# Binder edits on a bacterial HD/PDEase domain: helix 2 and strand 3 against a tryptophan-rich surface

The target is an HD/PDEase domain-containing protein from bacteria: MKRSKALIEGGQTERLHATFHHRPYSVAVHSWNMVALLEVLNPGASLRLTKACLFHDVAERWVGDMPAPAKWWLTPDAGKAFGEVEARLKRDLMVDYEEGLNEVERQWLKAMDLLELCLFCGDELNLGNRDVDQIINVCHRLLAQDWVPKEVRDFVAHLQWERTPDKFDSEFEK

The starting binder is a 68-residue minibinder: GRYRIPRENLDEIIDIIDREFGGSPEYRRFAERALEQLELLEEYGYSIKEVIVEIDDDDNVYYQVNLR

The predicted pose of the binder on its target:
Amino acid sequence: MKRSKALIEGGQTERLHATFHHRPYSVAVHSWNMVALLEVLNPGASLRLTKACLFHDVAERWVGDMPAPAKWWLTPDAGKAFGEVEARLKRDLMVDYEEGLNEVERQWLKAMDLLELCLFCGDELNLGNRDVDQIINVCHRLLAQDWVPKEVRDFVAHLQWERTPDKFDSEFEK
Amino acid sequence: GRYRIPRENLDEIIDIIDREFGGSPEYRRFAERALEQLELLEEYGYSIKEVIVEIDDDDNVYYQVNLR
Repeated sequence: MKRSKALIEGGQTERLHATFHHRPYSVAVHSWNMVALLEVLNPGASLRLTKACLFHDVAERWVGDMPAPAKWWLTPDAGKAFGEVEARLKRDLMVDYEEGLNEVERQWLKAMDLLELCLFCGDELNLGNRDVDQIINVCHRLLAQDWVPKEVRDFVAHLQWERTPDKFDSEFEK
Repeated sequence: GRYRIPRENLDEIIDIIDREFGGSPEYRRFAERALEQLELLEEYGYSIKEVIVEIDDDDNVYYQVNLR
């Protein structure tokens, strides 16, 4: 598999398979938005962290778990083979940028991943989608934790105030 | 239902899933993804003997792989 084709096609993978959503939500959209948020909240971020944000989900296209109601039920031998293929694919694509990140950078990567999902779901909520409520609640809870960079916690606190007015919530309570 | 599908007949998985789930696009997409992951496994040098597709009473689909 050619690396350039794999990196481009990996971005076309759709996210949130099991949850209804109005807008398209690809790995490319998710990853671009993570980098955009990183530029605003941590403009001094290293190139390695920036690439990790951009490419961390590319392999999902080929080695991601199947969502319920489908799943792999593997013997140990088959499970080991799938794991070895995943590891080899990530090396062949050269997308294991997380390995070189320090702890603060890993915290930034995880925070950008959660924040982007939270914002996507917030926009879905504004379009009337109540199926994302639980996802938003989980993201808010996780983003309030002490490990989360202060810049991100401050951003989320301001955003919560702006994105969840009582008027909007009452429209979708039925 | 339980289906044992030899490597040479893996394309039948789509037909089986379509029949079992009334042509559901969702279940078909999951079956297509399973076939893609099986193709990747072979691309990286593993040999597949057969796949077992098991559908339980709650409409969960389990894909099991036997390697050579």

HD domains are a large family, many of them phosphohydrolases, named for conserved histidine and aspartate residues. Every structure and every binding effect described here comes from structure-based prediction; nothing has been measured.

The site on the target has three parts. A short strand, A70 to W72, is flanked by loops carrying M66, P67 and P69 on one side and W73 and L74 on the other. Next to it lies a helical segment with R61 and W62. Beyond that, a longer helix presents A81, F82, V85, R88, L89 and D92. Much of this surface is nonpolar, with charged residues at its margins.

The starting binder meets it with two elements. Strand 3 pairs with the target's strand: the backbones of V61 and Y63 hydrogen-bond to those of P69, K71 and W73, while Y62, Y63, Q64 and V65 lay side chains against the target's tryptophans and their neighbors. Helix 2 covers the rest. Its F30 sits by P67, P69 and A70; L38 lies on W72; L40 reaches W62 and V85; and Y44 contacts V85, R88, L89 and D92. Just past the helix, Y46 touches A81 and V85 and hydrogen-bonds to E84.

## E26K/E43D

This design changes two acidic residues on the binder's helix 2, and the modelled interaction stays about the same. E26 has no steady partner on the target, whereas K26 rests on P69. At the other site, E43 hydrogen-bonds to the backbone of M1, and the shorter D43 loses that bond. Neither the new contact nor the lost one shifts the prediction noticeably, so the starting binder remains the current lead.

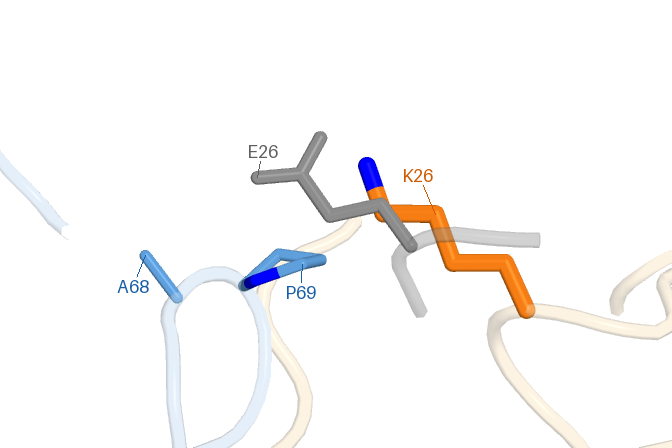
The E26K edit near the target's A68 and P69, with the old side chain in gray, the new one in orange and the target's residues in blue. The close-ups each come from a single predicted structure, whose polar contacts are dashed; the description keeps to bonds found in a majority of the models.

## F30L/V65P

Here one edit falls on helix 2 and the other on strand 3. The modelled interaction gets stronger, and the design becomes the current lead. L30 keeps F30's contacts with P67, P69 and A70 and adds M66. P65 covers W72 and L74 just as V65 does. Both new residues are nonpolar, which probably suits these nonpolar neighbors, but the two edits arrive together and the gain cannot be divided between them.

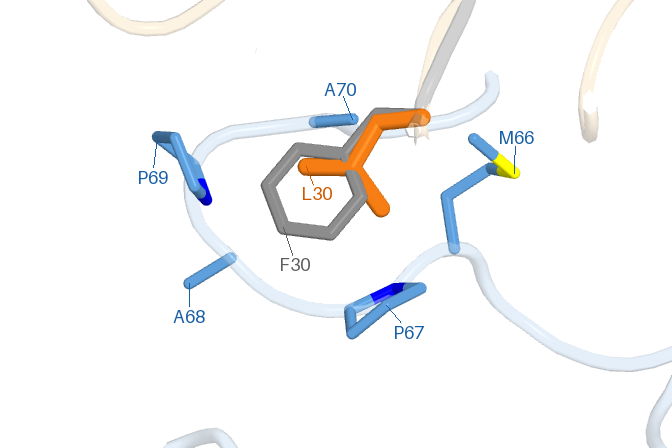
The F30L edit beside the target's M66, P67, A68, P69 and A70, with the old binder laid onto the new pose.

## E54Q

E54, on the binder's strand 2, becomes a glutamine, and the modelled interaction is essentially unchanged. The glutamate makes only marginal contact with the target's W73, and the glutamine makes none that lasts. Removing a charge probably matters little at a position that contributes so little. The current lead stays in place.

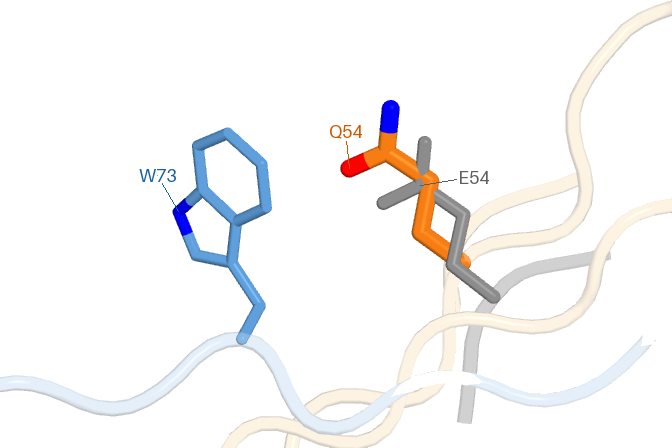
The E54Q edit near the target's W73.

## P65D/L67E

Both edits put an acid on strand 3 in place of a nonpolar residue. The modelled interaction gets far weaker. In the current lead, P65 covers W72 and L74, and L67 sits on A78. With the acids in place, the model no longer settles on a trustworthy arrangement, so there are no new contacts to interpret. A likely reason is that carboxylates are poor company for nonpolar target residues, though the design does not show which acid does more harm. The lead is kept.

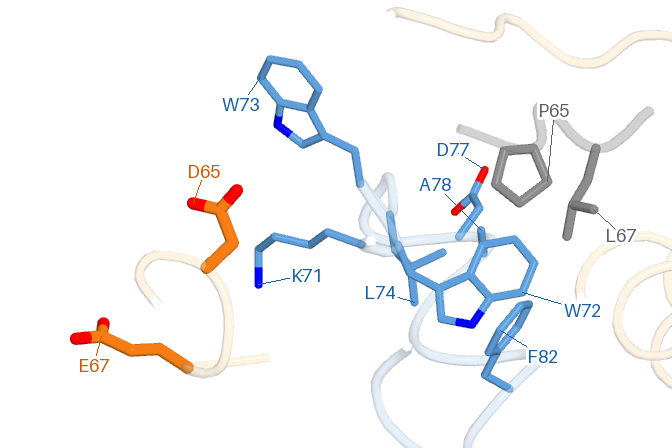
P65D and L67E among the target's K71, W72, W73, L74, D77, A78 and F82, with the variant laid onto the earlier design's pose.

## D11E/V61I

D11 lies on helix 1, away from the target, and V61 lies on the pairing strand. Changing them to E11 and I61 leaves the modelled interaction about where it was. E11 is as free of target contacts as D11. I61 keeps the backbone hydrogen bonds with P69 and K71, and its slightly larger side chain now reaches A70. That extra nonpolar contact brings no visible benefit, and the current lead does not change.

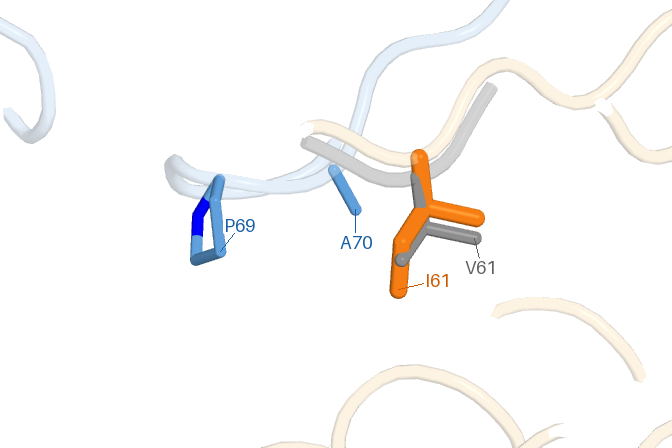
The V61I edit beside the target's P69 and A70.

## G1K/Y63F

One edit adds a lysine at the binder's first residue; the other removes the hydroxyl from Y63 on strand 3. Again the modelled interaction hardly moves. Neither G1 nor K1 finds a steady partner. F63 still lies on W72 and keeps the backbone hydrogen bonds with K71 and W73. The aromatic ring, rather than the hydroxyl, is probably what counts toward W72. The current lead carries on with G1 and Y63.

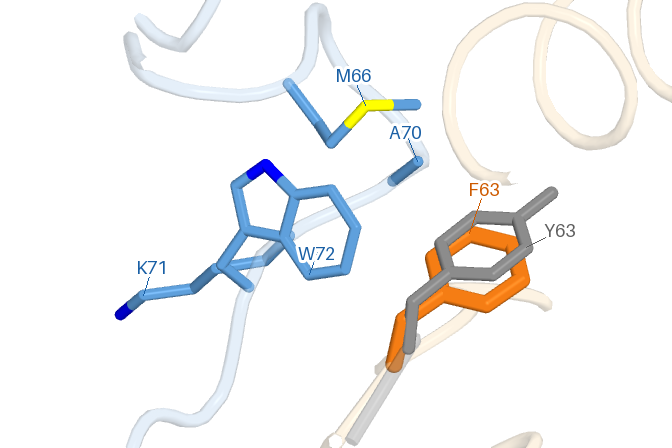
The Y63F edit beside the target's M66, A70, K71 and W72.

## L40A

This single edit trims a leucine in the middle of helix 2 to alanine, and the modelled interaction gets far weaker. L40 sits against W62 and V85. A40 still touches W62, along with R61, but no longer reaches V85. Nearby, E36 loses its salt bridge with R61, and L41 trades A81 and V85 for W62. The small alanine probably leaves nonpolar surface uncovered here. With no other edit present, the loss belongs to this position, and L40 stays in the lead.

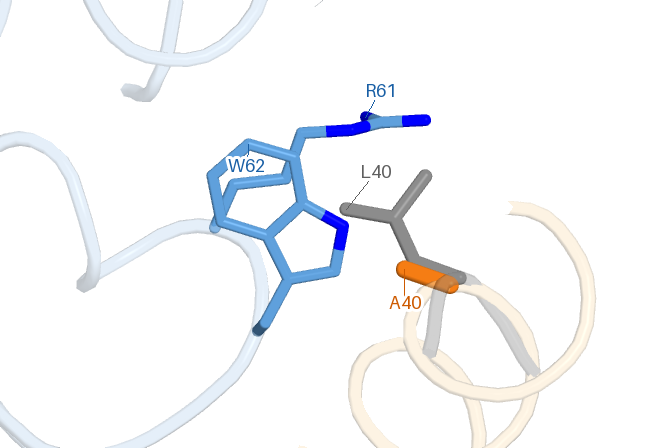
The L40A edit beside the target's R61 and W62, with the old binder laid onto the new pose.

## A34L/Y63H

A34 on helix 2 becomes a leucine while Y63 on strand 3 becomes a histidine. Together they make the modelled interaction far weaker. Both original residues lie on W72, and Y63 also pairs through its backbone with K71 and W73. No reliable pose emerges for the variant. The leucine may be too bulky beside W72, and the histidine is more polar than tyrosine's ring, but the blame cannot be assigned. The lead is unchanged.

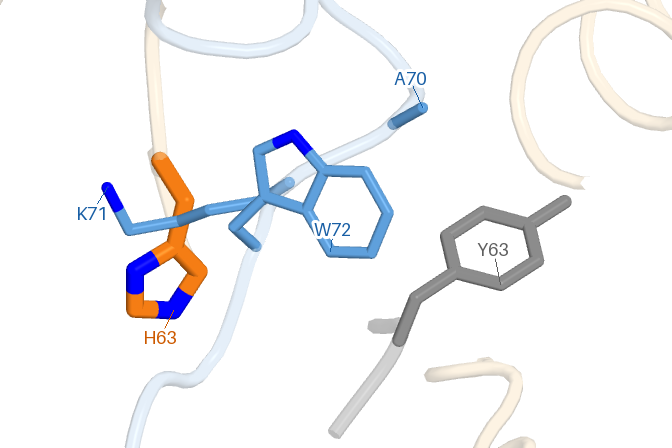
The Y63H edit beside the target's A70, K71 and W72, with the variant laid onto the earlier design's pose.

## R33K/L40F

Two helix 2 residues change: one basic side chain replaces another, and a leucine gives way to a phenylalanine. The modelled interaction gets stronger, making this design the current lead. R33 hydrogen-bonds to the backbone of E60 and D65; K33 loses those bonds but stays on M66 and P67. F40 retains W62 and V85 and also reaches M1 and L89. The larger nonpolar ring is the likelier source of the gain, although the edits are not tested apart.

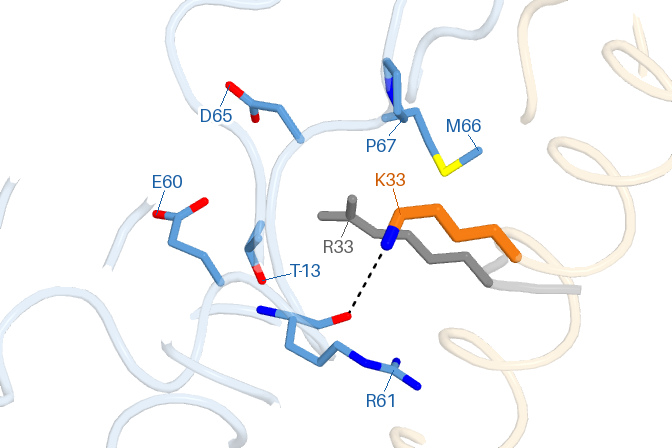
The R33K edit near the target's T13, E60, R61, D65, M66 and P67.

## L38M/Y44K

L38 and Y44, both on helix 2, become methionine and lysine. The modelled interaction gets far weaker. L38 lies on W72. Y44 covers V85, R88 and L89, hydrogen-bonds to D92, and has a backbone hydrogen bond to R88. The predicted pose is too uncertain to show what replaces these contacts. Because methionine remains nonpolar, swapping tyrosine for lysine looks like the more drastic change, but that is only an inference. The current lead holds.

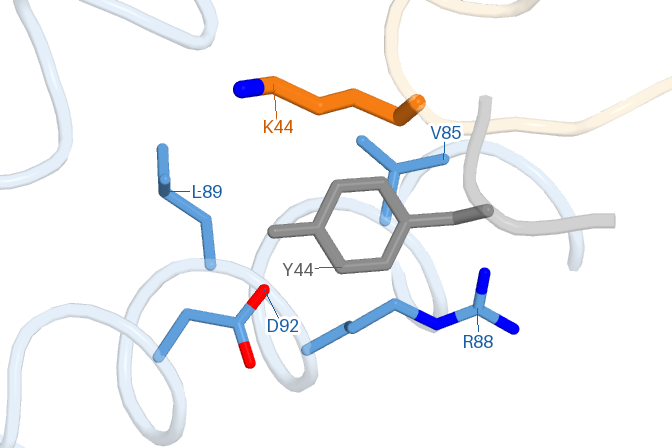
The Y44K edit beside the target's V85, R88, L89 and D92.

## L30Y/Y44S

This design places a tyrosine at position 30 and removes the one at position 44. The modelled interaction gets weaker, though not drastically so. Y30 stays on P67, P69 and A70 but gives up M66. S44 keeps its contact with V85 and the backbone hydrogen bond to R88, while the packing on R88 and L89 and the hydrogen bond to D92 disappear. Serine is probably too small to cover what tyrosine covers, but the change at position 30 may contribute too. L30 and Y44 remain in the lead.

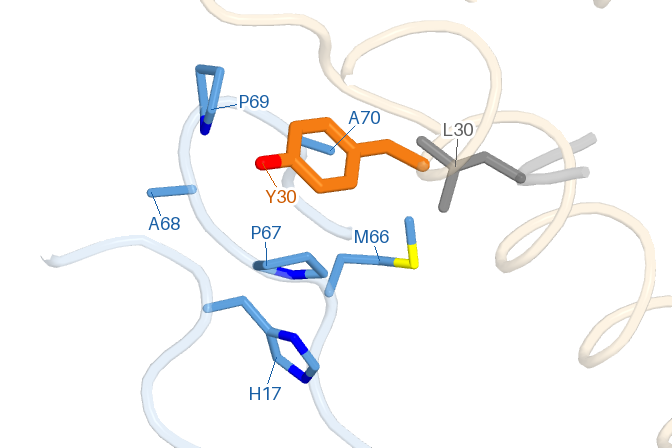
The L30Y edit near the target's H17, M66, P67, A68, P69 and A70.

## Y46V

Y46, in the loop after helix 2, becomes a valine. The modelled interaction gets stronger, and this design is now the current lead. On paper the edit looks costly: Y46 touches A81 and V85 and hydrogen-bonds to E84, whereas V46 keeps only A81. Elsewhere, L67 gains D77, while Q37 loses V63 and its hydrogen bond to the backbone of G64. The contacts do not explain the improvement, but as a lone edit it can be credited with it.

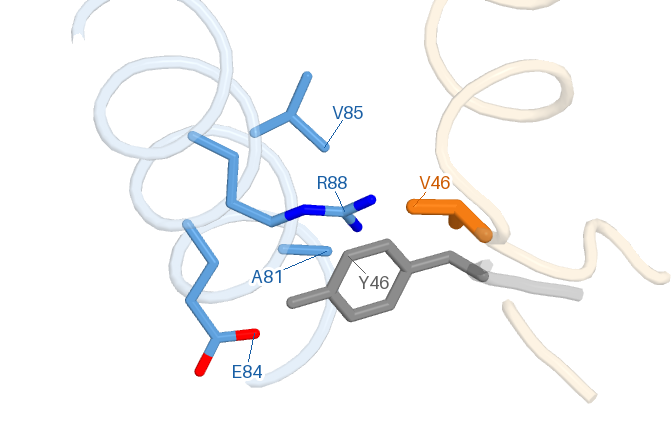
The Y46V edit beside the target's A81, E84, V85 and R88.

## Q37F/Y62D

On helix 2, Q37 becomes a phenylalanine; on strand 3, Y62 becomes an aspartate. The modelled interaction gets far weaker. Q37 lies on W62 and W72 and hydrogen-bonds to W72, while Y62 lies on K71 and W73. The new binding arrangement cannot be predicted with confidence. Phenylalanine's side chain cannot make that hydrogen bond, and aspartate lacks an aromatic face for W73, so either edit could plausibly hurt. The lead stays as it is.

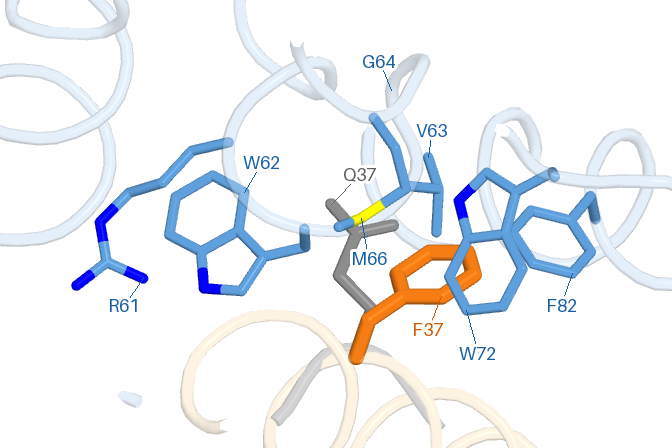
The Q37F edit among the target's R61, W62, V63, G64, M66, W72 and F82, with the variant laid onto the earlier design's pose.

## F40N/V61W

F40 on helix 2 is replaced by asparagine, and V61 on the pairing strand by tryptophan. A far weaker modelled interaction results. F40 sits among M1, W62, V85 and L89, and V61 holds backbone hydrogen bonds with P69 and K71. The model gives no dependable view of either replacement. Polar asparagine probably suits F40's nonpolar surroundings badly, and the much bulkier tryptophan may disturb the strand; their shares remain unknown. Neither is carried forward.

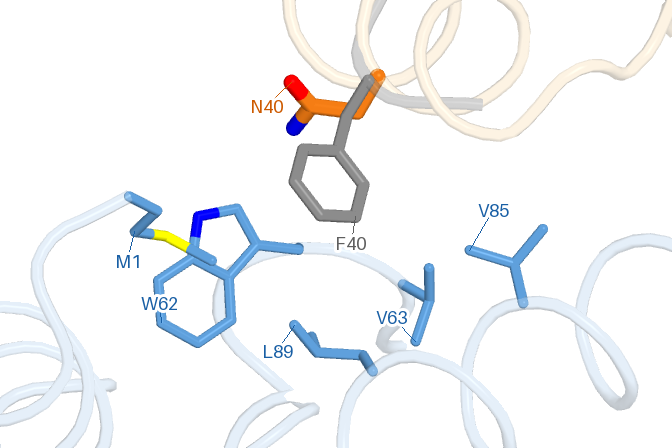
The F40N edit beside the target's M1, W62, V63, V85 and L89, with the variant laid onto the earlier design's pose.

## Y44E

Y44 is changed again, this time alone and to glutamate, and the modelled interaction gets weaker. E44 gains a salt bridge with R88 and keeps V85 and the backbone hydrogen bond to R88. It loses the packing on R88, L89 and D92, as well as the hydrogen bond to D92. The new charge pairing apparently does not make up for the lost aromatic ring. Since nothing else changes, the result isolates the value of Y44, which the current lead retains.

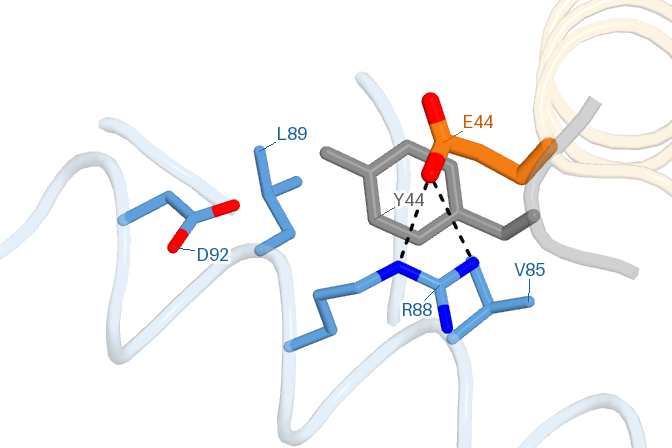
The Y44E edit beside the target's V85, R88, L89 and D92.

## L38G

L38 on helix 2 becomes a glycine, with no other edit. The modelled interaction gets far weaker. L38 lies on the target's W72, and glycine has no side chain to put there. Glycine also tends to loosen helices, so lost contact and lost rigidity could both play a part; with no trustworthy pose, the two cannot be separated. L38 stays in the current lead.

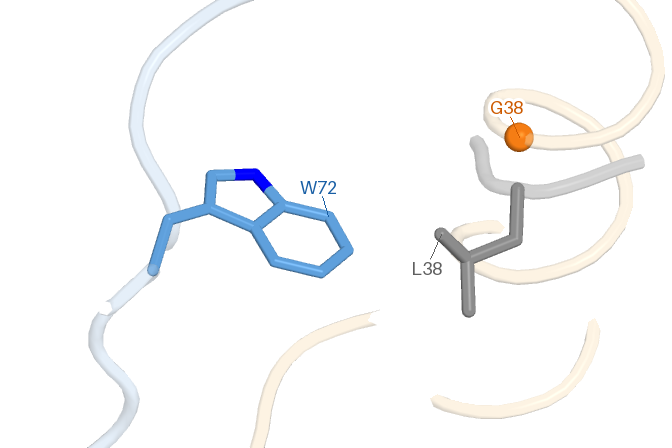
The L38G edit beside the target's W72.

## E26H

Position 26, at the edge of the interface on helix 2, changes from glutamate to histidine. The modelled interaction stays about the same. Both side chains only graze A68 and P69, so there is little for the edit to gain or lose. The lead keeps E26.

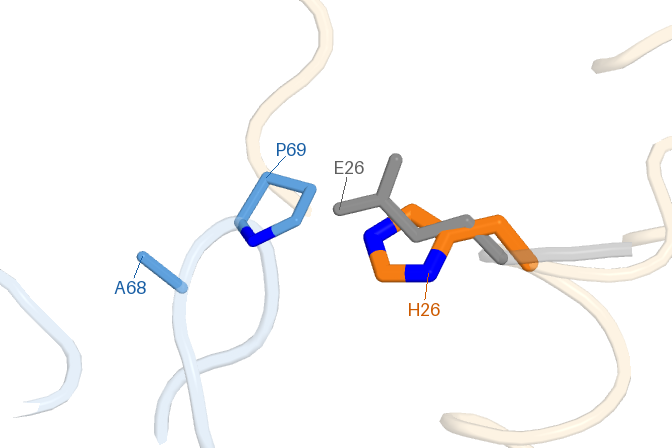
The E26H edit near the target's A68 and P69.

## F40E/Q64R

Glutamate replaces F40 on helix 2, and arginine replaces Q64 on strand 3. The modelled interaction gets far weaker. F40 is surrounded by M1, W62, V85 and L89, while Q64 lies on W73 and T75. No credible pose is available for the new pair. A negative charge is probably a poor fit for F40's nonpolar neighbors, but the arginine's effect cannot be ruled out. The current lead is retained.

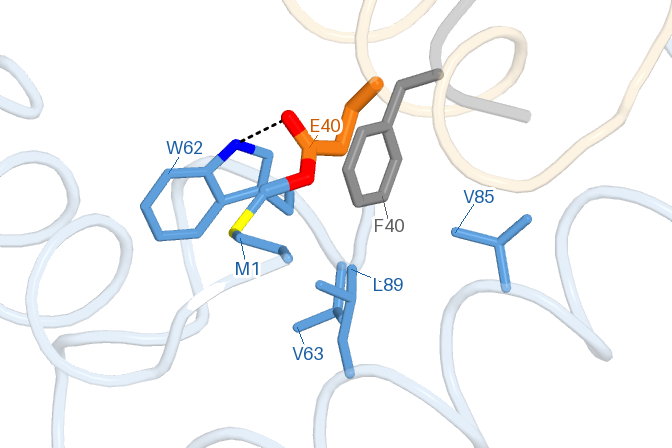
The F40E edit beside the target's M1, W62, V63, V85 and L89.

## The overall best design

The overall best is the lead set by Y46V, which carries F30L, R33K, L40F, Y46V and V65P relative to the start. Its modelled interaction is far stronger than the starting binder's, and its interface is predicted with confidence: GRYRIPRENLDEIIDIIDREFGGSPEYRRLAEKALEQLEFLEEYGVSIKEVIVEIDDDDNVYYQPNLR

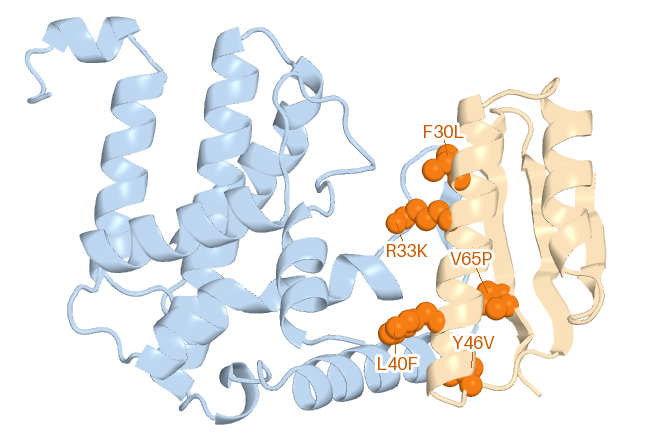
The whole final complex, with the target in pale blue, the binder in pale orange and the side chains that differ from the start shown as orange spheres.

## What this target wants from a binder

The predictions favor a nonpolar helix 2 set beside a strand that pairs with the target's A70 to W72. The clearest evidence comes from edits made alone. Position 38 needs a substantial nonpolar side chain against W72, since glycine there is very costly. Position 40 needs one that fills the space by W62 and V85: alanine fails badly, and phenylalanine appears in a stronger design, though alongside R33K. Asparagine and glutamate at 40 both occur in much weaker designs, each with a second edit. Position 44 favors tyrosine, which combines an aromatic ring with a hydrogen bond to D92; glutamate weakens the prediction even with a salt bridge to R88. Position 46 does better with valine than with tyrosine, for reasons the contacts leave open.

Other lessons are less certain because edits came together. Leucine at 30 and proline at 65 share one gain. On strand 3, an aromatic residue at 63 looks suitable, with phenylalanine about as good as tyrosine. Valine or isoleucine serves at 61. Acids at 65 and 67 are best avoided as a pair, and the combinations A34L/Y63H and Q37F/Y62D also look harmful. By contrast, positions 26 and 54 tolerate the changes tried, so they offer little leverage. Overall, the predictions favor protecting the nonpolar and aromatic contacts first, and not assuming that an added polar contact will repay their loss.